Designing a nanobody against a bacterial HD domain-containing protein

The target is a bacterial HD domain-containing protein, or possibly one domain of it. Its site is largely helical, with hydrophobic side chains set among charged and polar ones.

Target sequence: MTDIIKILDFLKLTERLKFELRHSWSSNGRQESVAEHTFDMSLIAILVHEKVENKINILKVLKMIIYHDLVEIINGDIPAFEKSKRKETKEEDEQKAIVQLQKMLPPKLGQELFELFNEFEELKTNEAKFAKSIDKIQLQIQHNLADIKTWIPIEYKRVYTSRMKHCEHDKFLKKFCGKVIEQAEEKMQKAGIDTDKIKTELNLDKN

Starting nanobody: DVQLQASGGGSVQAGGSLRLSCVASQNISRFLGMGWYRQVPGSQRERVALIIDDYTAYAGSVEGRFTISRDNAKNSIYLQMNNLKPEDSAVYYCRAVSVDVYWGQGTQVTVSS

Folding the sequences together gives this model.
């Protein structure tokens, strides 16, 4: 009785991930939802998990991917470039939110949700590092598919500053991310964006 | 089926204060979270304040000036807005999360310099 009802209530709430929009667009101009983001992450993870150096538990990774953004239902989506100003507040906000979501589920499911969310945020295990790499790779792939007009100036810079650092732990993921960045750079250049100037301002052409 | 009614908007001069209210049609003591958002025409809605039980959090642009509070007996949350600036001008929305996500009707805040 209570477990089925709790799961159904949880699913009613998590439907909101289909409506929670990100600062990211599909190729046809529709704004990406959190649900679509996590589907694409899951697909990428399935396609590449056997190519990485460290053995990873793919079931655990897929759960981690699905759970990692559930807190946005309570907290609301705040673009990543704003979140960097308030890192400590963001972490506490998410801890308060994940506890509320945990309480909705049967105890064992709620505990798994809490543990895998925090494993992702702590970024210490091979599974968490892999999931984080996929998060950043998917983000840039989706930006590459979208119209360049949907990009804002800080996003030009973030191509160079916030993708590769999450992929350097694995040779395959480094190559994969490198190709995605290459395509992002080509897209910017075709749109008349001066990528050499951006790299100079970011001090990337030195060393 | 939660209905949220926001009120208390208006026009003030810079440096002034306003208090927004949001009344829920149901008992808010069991809600997973509530908050205030604002939207300027042509921009996305941004979170201004969050309340989860006794925990409160604020956008950097309003911290120290705005205070969110809750009164469970009145099924209400409030936003006390002090030292208002022209950039605080927006439509303000309350938001509640329970078994679903609910939004109130907007209330206009206009701050003139």

Numbering runs sequentially along each chain, with no antibody scheme. Every structure and binding outcome here is computed, and nothing is measured. Each design is compared with the template, the best design so far.

With L50F, R95G and V97T, is predicted binding tightened or loosened? Greatly loosened, with no reliable pose. In the template, binder L50 in CDR2 rests on target D93. In CDR3, R95 pairs with target E20 and hydrogen-bonds to the backbone of I73 and I74, while V97 touches target L13 and I74. Glycine cannot supply arginine's bonds, but the blame may be shared.

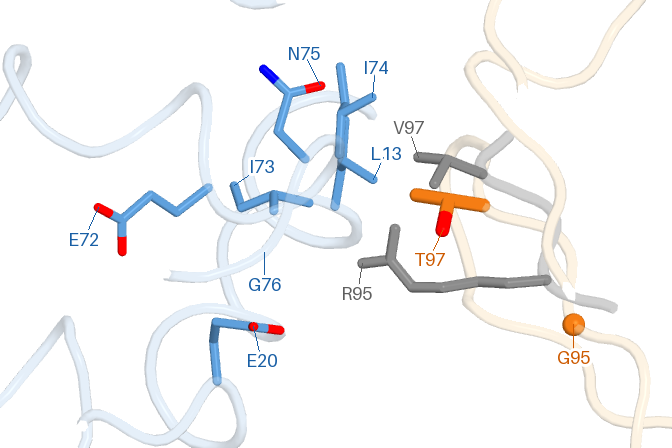
V97T and R95G near target L13, E20, I73 and I74, with old side chains gray, new ones orange and target residues blue. Each close-up shows one of several predicted models, with close polar atoms joined by dashes; a bond that most other predictions lack is treated as absent in the text.

Would A57S hurt the binder's grip? No, it is predicted to improve it greatly. This CDR2 alanine only grazes target T89 and D93, whereas serine hydrogen-bonds to D93. A small hydroxyl seems well suited to the nearby carboxylate. This design becomes the template.

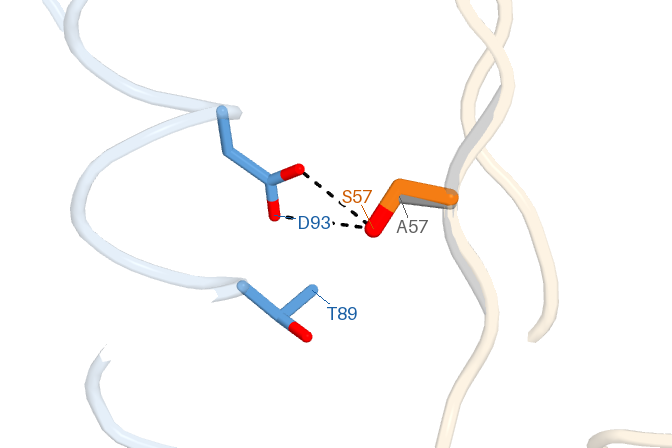
A57S beside target T89 and D93.

What does S57N do to predicted affinity? Reduces it. Asparagine keeps a hydrogen bond to target D93 and adds packing against T89 and D93, so the contacts alone do not explain the decline. Serine stays.

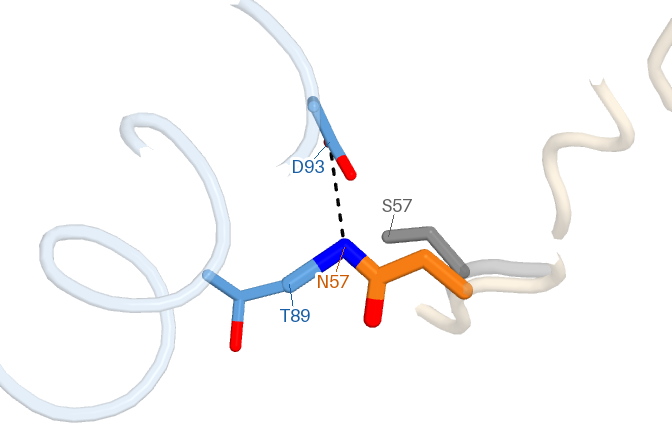
S57N beside target T89 and D93.

Is the L50Y, Y55N, R95W variant affinity-enhancing, affinity-reducing or neutral? Strongly affinity-reducing in the prediction, and no dependable pose emerges. Binder Y55 in CDR2 ordinarily lies against target E92, D93 and K96, hydrogen-bonding to both the side chain and backbone of D93. Its ring is removed while bulky rings replace binder L50 and R95, so the causes are entangled.

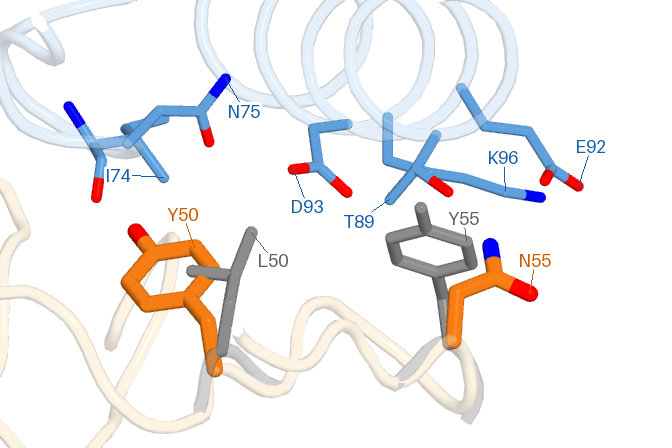
Y55N and L50Y, laid onto the template's pose, near target E92, D93 and K96.

With F31W, L32I and V101A, is modelled binding increased, decreased or unchanged? Sharply decreased, leaving the placement uncertain. In the template's CDR1, F31 brushes target Q100 and L32 nestles against target I74, Q100 and M104. In CDR3, V101 leans on target R16. Altered shapes may spoil these fits, though no substitution is isolated.

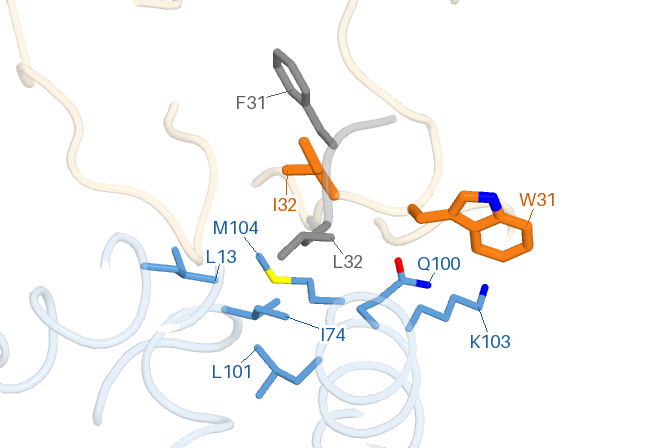
L32I and F31W, laid onto the template's pose, near target I74, Q100 and M104.

Do I52M, Y55E and D100R tighten or loosen binding? They loosen it greatly, by the look of the model, which finds no settled pose. Binder I52 in CDR2 had contacted target I74, K96, A97 and Q100, and binder D100 in CDR3 had formed a salt bridge with target R16. Like charges could now repel twice: binder R100 near target R16, and binder E55 near target E92 and D93.

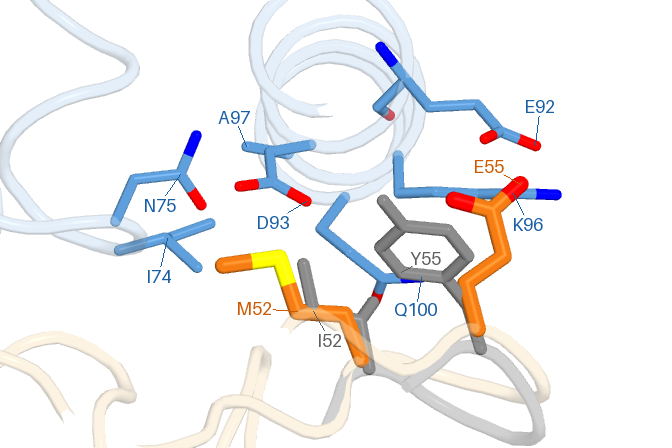
I52M and Y55E, laid onto the template's pose, near target I74, E92, D93 and K96.

Would I52L, Y55S and S98N hurt the grip? Yes, predicted binding is far weaker, without a trustworthy pose. Binder S98 in CDR3 only skims target L13, and leucine keeps position 52 hydrophobic. Serine at 55 is a suspect, being probably too short to reach tyrosine's partners, but all three change together.

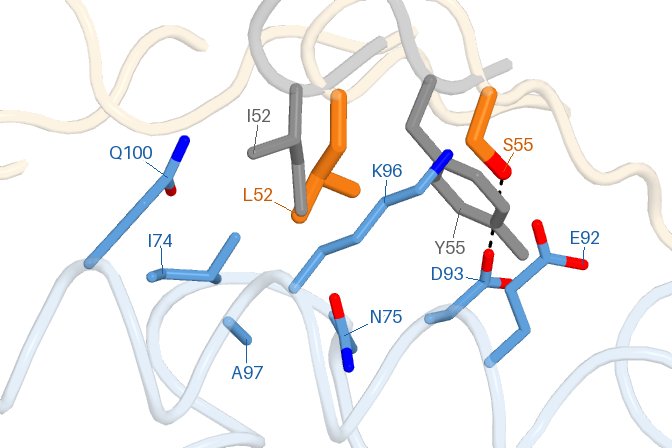
I52L and Y55S near target I74, D93, K96 and Q100.

What does S29N do to affinity? Leaves it about the same, as computed. Neither side chain at this CDR1 position makes lasting contact with the target, which probably explains the indifference. The template is kept.

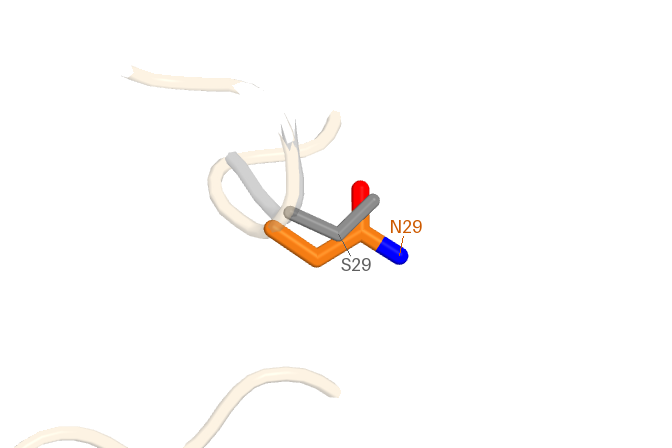
S29N, with no target residue close enough to draw.

How should we classify L32G? As strongly affinity-reducing in the model. Leucine's packing on target I74, Q100 and M104 dwindles to a faint touch on Q100. Binder V99 gains contact with target D9 and a backbone hydrogen bond with L13, apparently too little to compensate. Position 32 seems to need a side chain that fills this space.

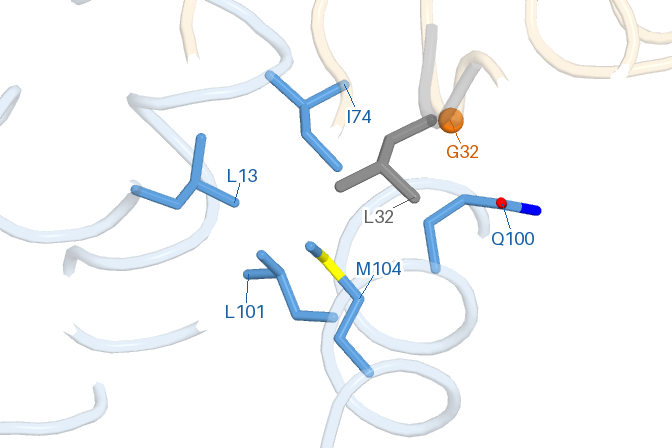
L32G near target I74, Q100 and M104.

Do L32Q, G33A and V99Y increase binding, decrease it or leave it unchanged? They increase it, in the prediction. Binder Q32 keeps leucine's three partners, and A33, like glycine, only brushes target I74. In CDR3, V99 had skimmed target K12 and L13, while the larger tyrosine packs against D9 and M104.

Elsewhere, binder D53 gains a salt bridge with target K103, binder I52 loses target I74 and A97, and binder R95 loses target E20. The trade appears favorable, and all three substitutions enter the template.

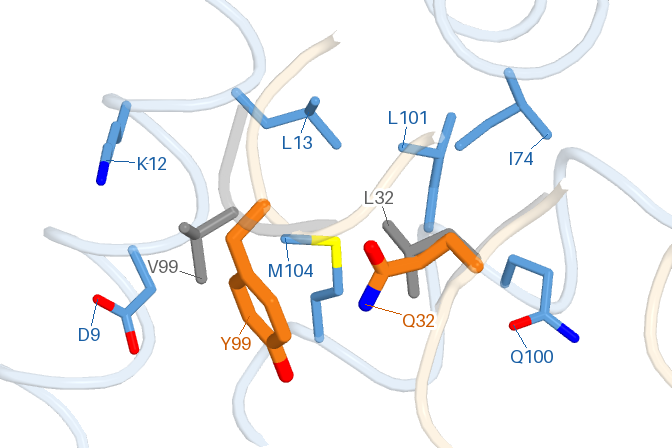
L32Q and V99Y near target D9, I74, Q100 and M104.

With V101I, is binding tightened or loosened? Seemingly neither, in the model. Isoleucine rests on target R16 just as valine does, and its extra carbon finds no new partner. Valine stays.

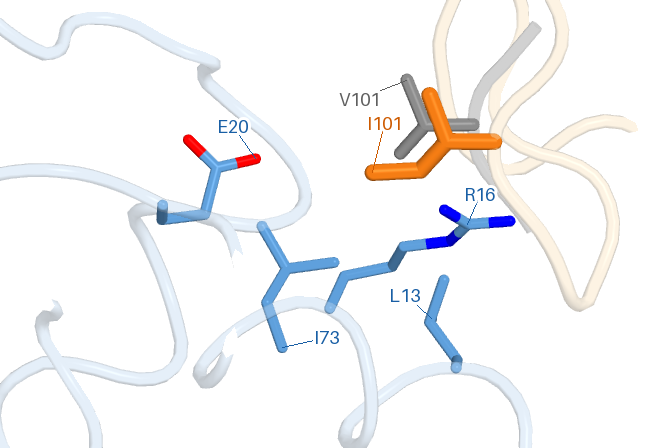
V101I near target L13 and R16.

Would Y55H, R95V and V101Q hurt the grip? Yes, a large loss is predicted, with no credible pose. Valine cannot reproduce binder R95's hydrogen bonds to the target backbone, histidine is shorter than tyrosine, and glutamine puts a polar group where binder V101 met target R16. Any of these could contribute.

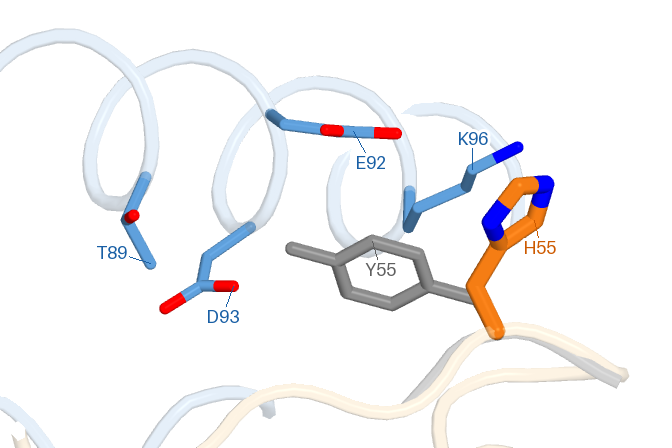
Y55H, laid onto the template's pose, near target E92, D93 and K96.

What do S29N, Q32L and A33G do to affinity? They are predicted to reduce it. Binder position 29 remains out of contact, and 32 and 33 keep their partners. Binder I52 and R95 recover their earlier contacts, but binder D53 loses its bridge to target K103. Since S29N alone is neutral on the earlier template, Q32, A33 or both probably help, perhaps by positioning the binder for that bridge. The template keeps both.

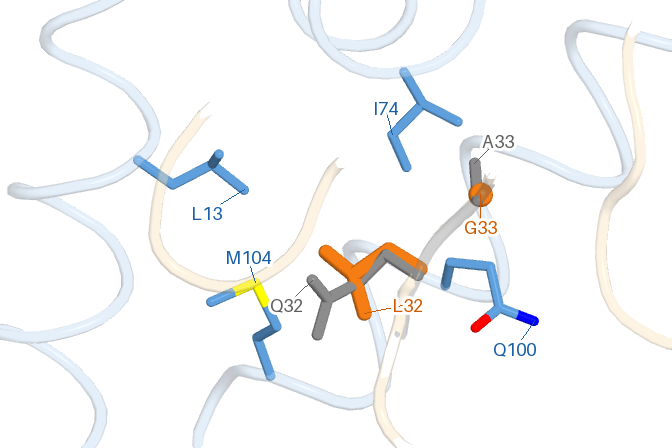
Q32L and A33G near target I74, Q100 and M104.

Is Y55N by itself affinity-enhancing, affinity-reducing or neutral? Strongly affinity-reducing, as modelled, and enough to leave the pose unresolved. Asparagine can donate hydrogen bonds, but it probably lacks the reach and broad face that tyrosine offers target E92, D93 and K96.

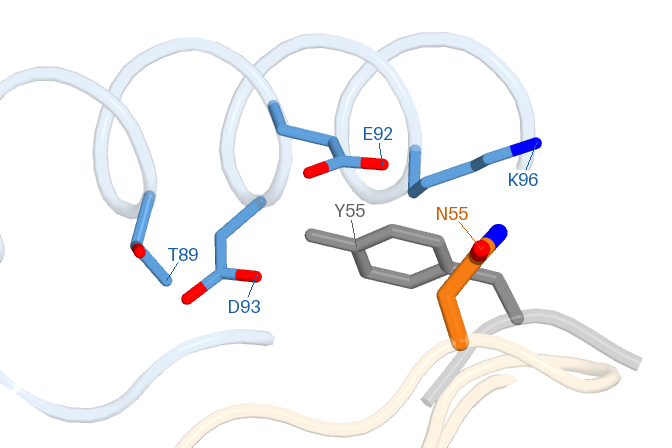
Y55N near target E92, D93 and K96.

With L50Y, Y55Q and D100Y, is predicted binding increased, decreased or unchanged? Greatly decreased, again without a reliable pose. Binder D100 only grazes target K12, L13 and R16 in this template, while binder L50 and Y55 both engage target D93. Disturbing that pair is a plausible cause, though not a proven one.

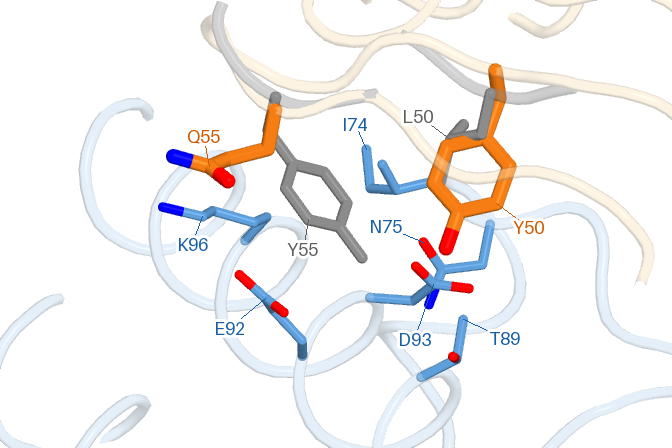
Y55Q and L50Y, laid onto the template's pose, near target E92, D93 and K96.

With Y55F, is binding tightened or loosened? Greatly loosened, by the look of the prediction. Phenylalanine still packs against target E92, D93 and K96, but both hydrogen bonds to D93 disappear, as does binder L50's contact with it. Only a hydroxyl has been removed, so the ring alone appears insufficient.

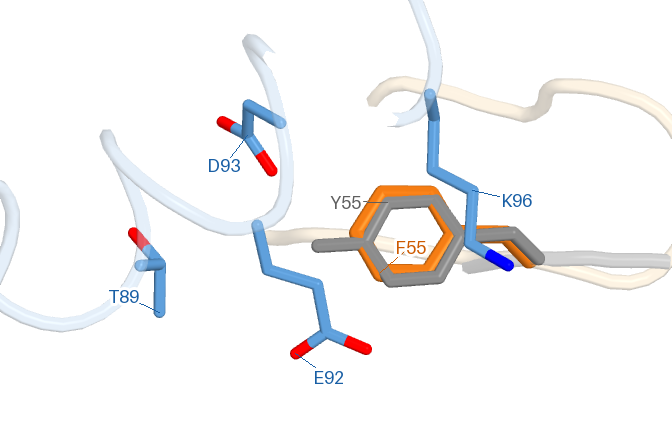
Y55F near target E92, D93 and K96.

The best design overall carries L32Q, G33A, A57S and V99Y. It is predicted to bind far better than the start, with a confidently modelled interface.

Final nanobody: DVQLQASGGGSVQAGGSLRLSCVASQNISRFQAMGWYRQVPGSQRERVALIIDDYTSYAGSVEGRFTISRDNAKNSIYLQMNNLKPEDSAVYYCRAVSYDVYWGQGTQVTVSS

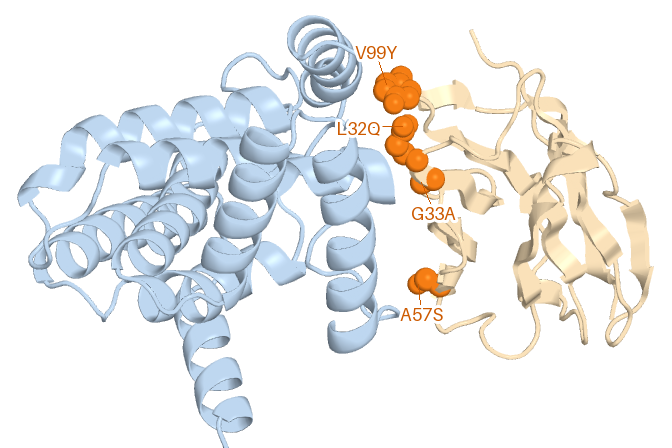
The final complex, with the target pale blue, the binder pale orange and side chains that differ from the start as orange spheres.

What does this target want? The predictions favor a cluster around target D93: tyrosine at binder position 55, supplying both ring and hydroxyl, and a small serine at 57. Binder L50 and the salt bridge from framework R47 complete it. They also favor filling the space by target I74, Q100 and M104, best done here by binder Q32 in company with A33 and Y99, with binder D53 reaching target K103.

The favored model retains hydrogen bonds from binder Y37, R47 and R95 to the target backbone at I73 through N75, and packing from binder I52 and V97. These positions are never varied alone, so their individual importance is uncertain. Binder position 29 tolerates asparagine and 101 tolerates isoleucine. The predictions argue against glycine at 32, asparagine in place of S57 and, most consistently, replacing Y55.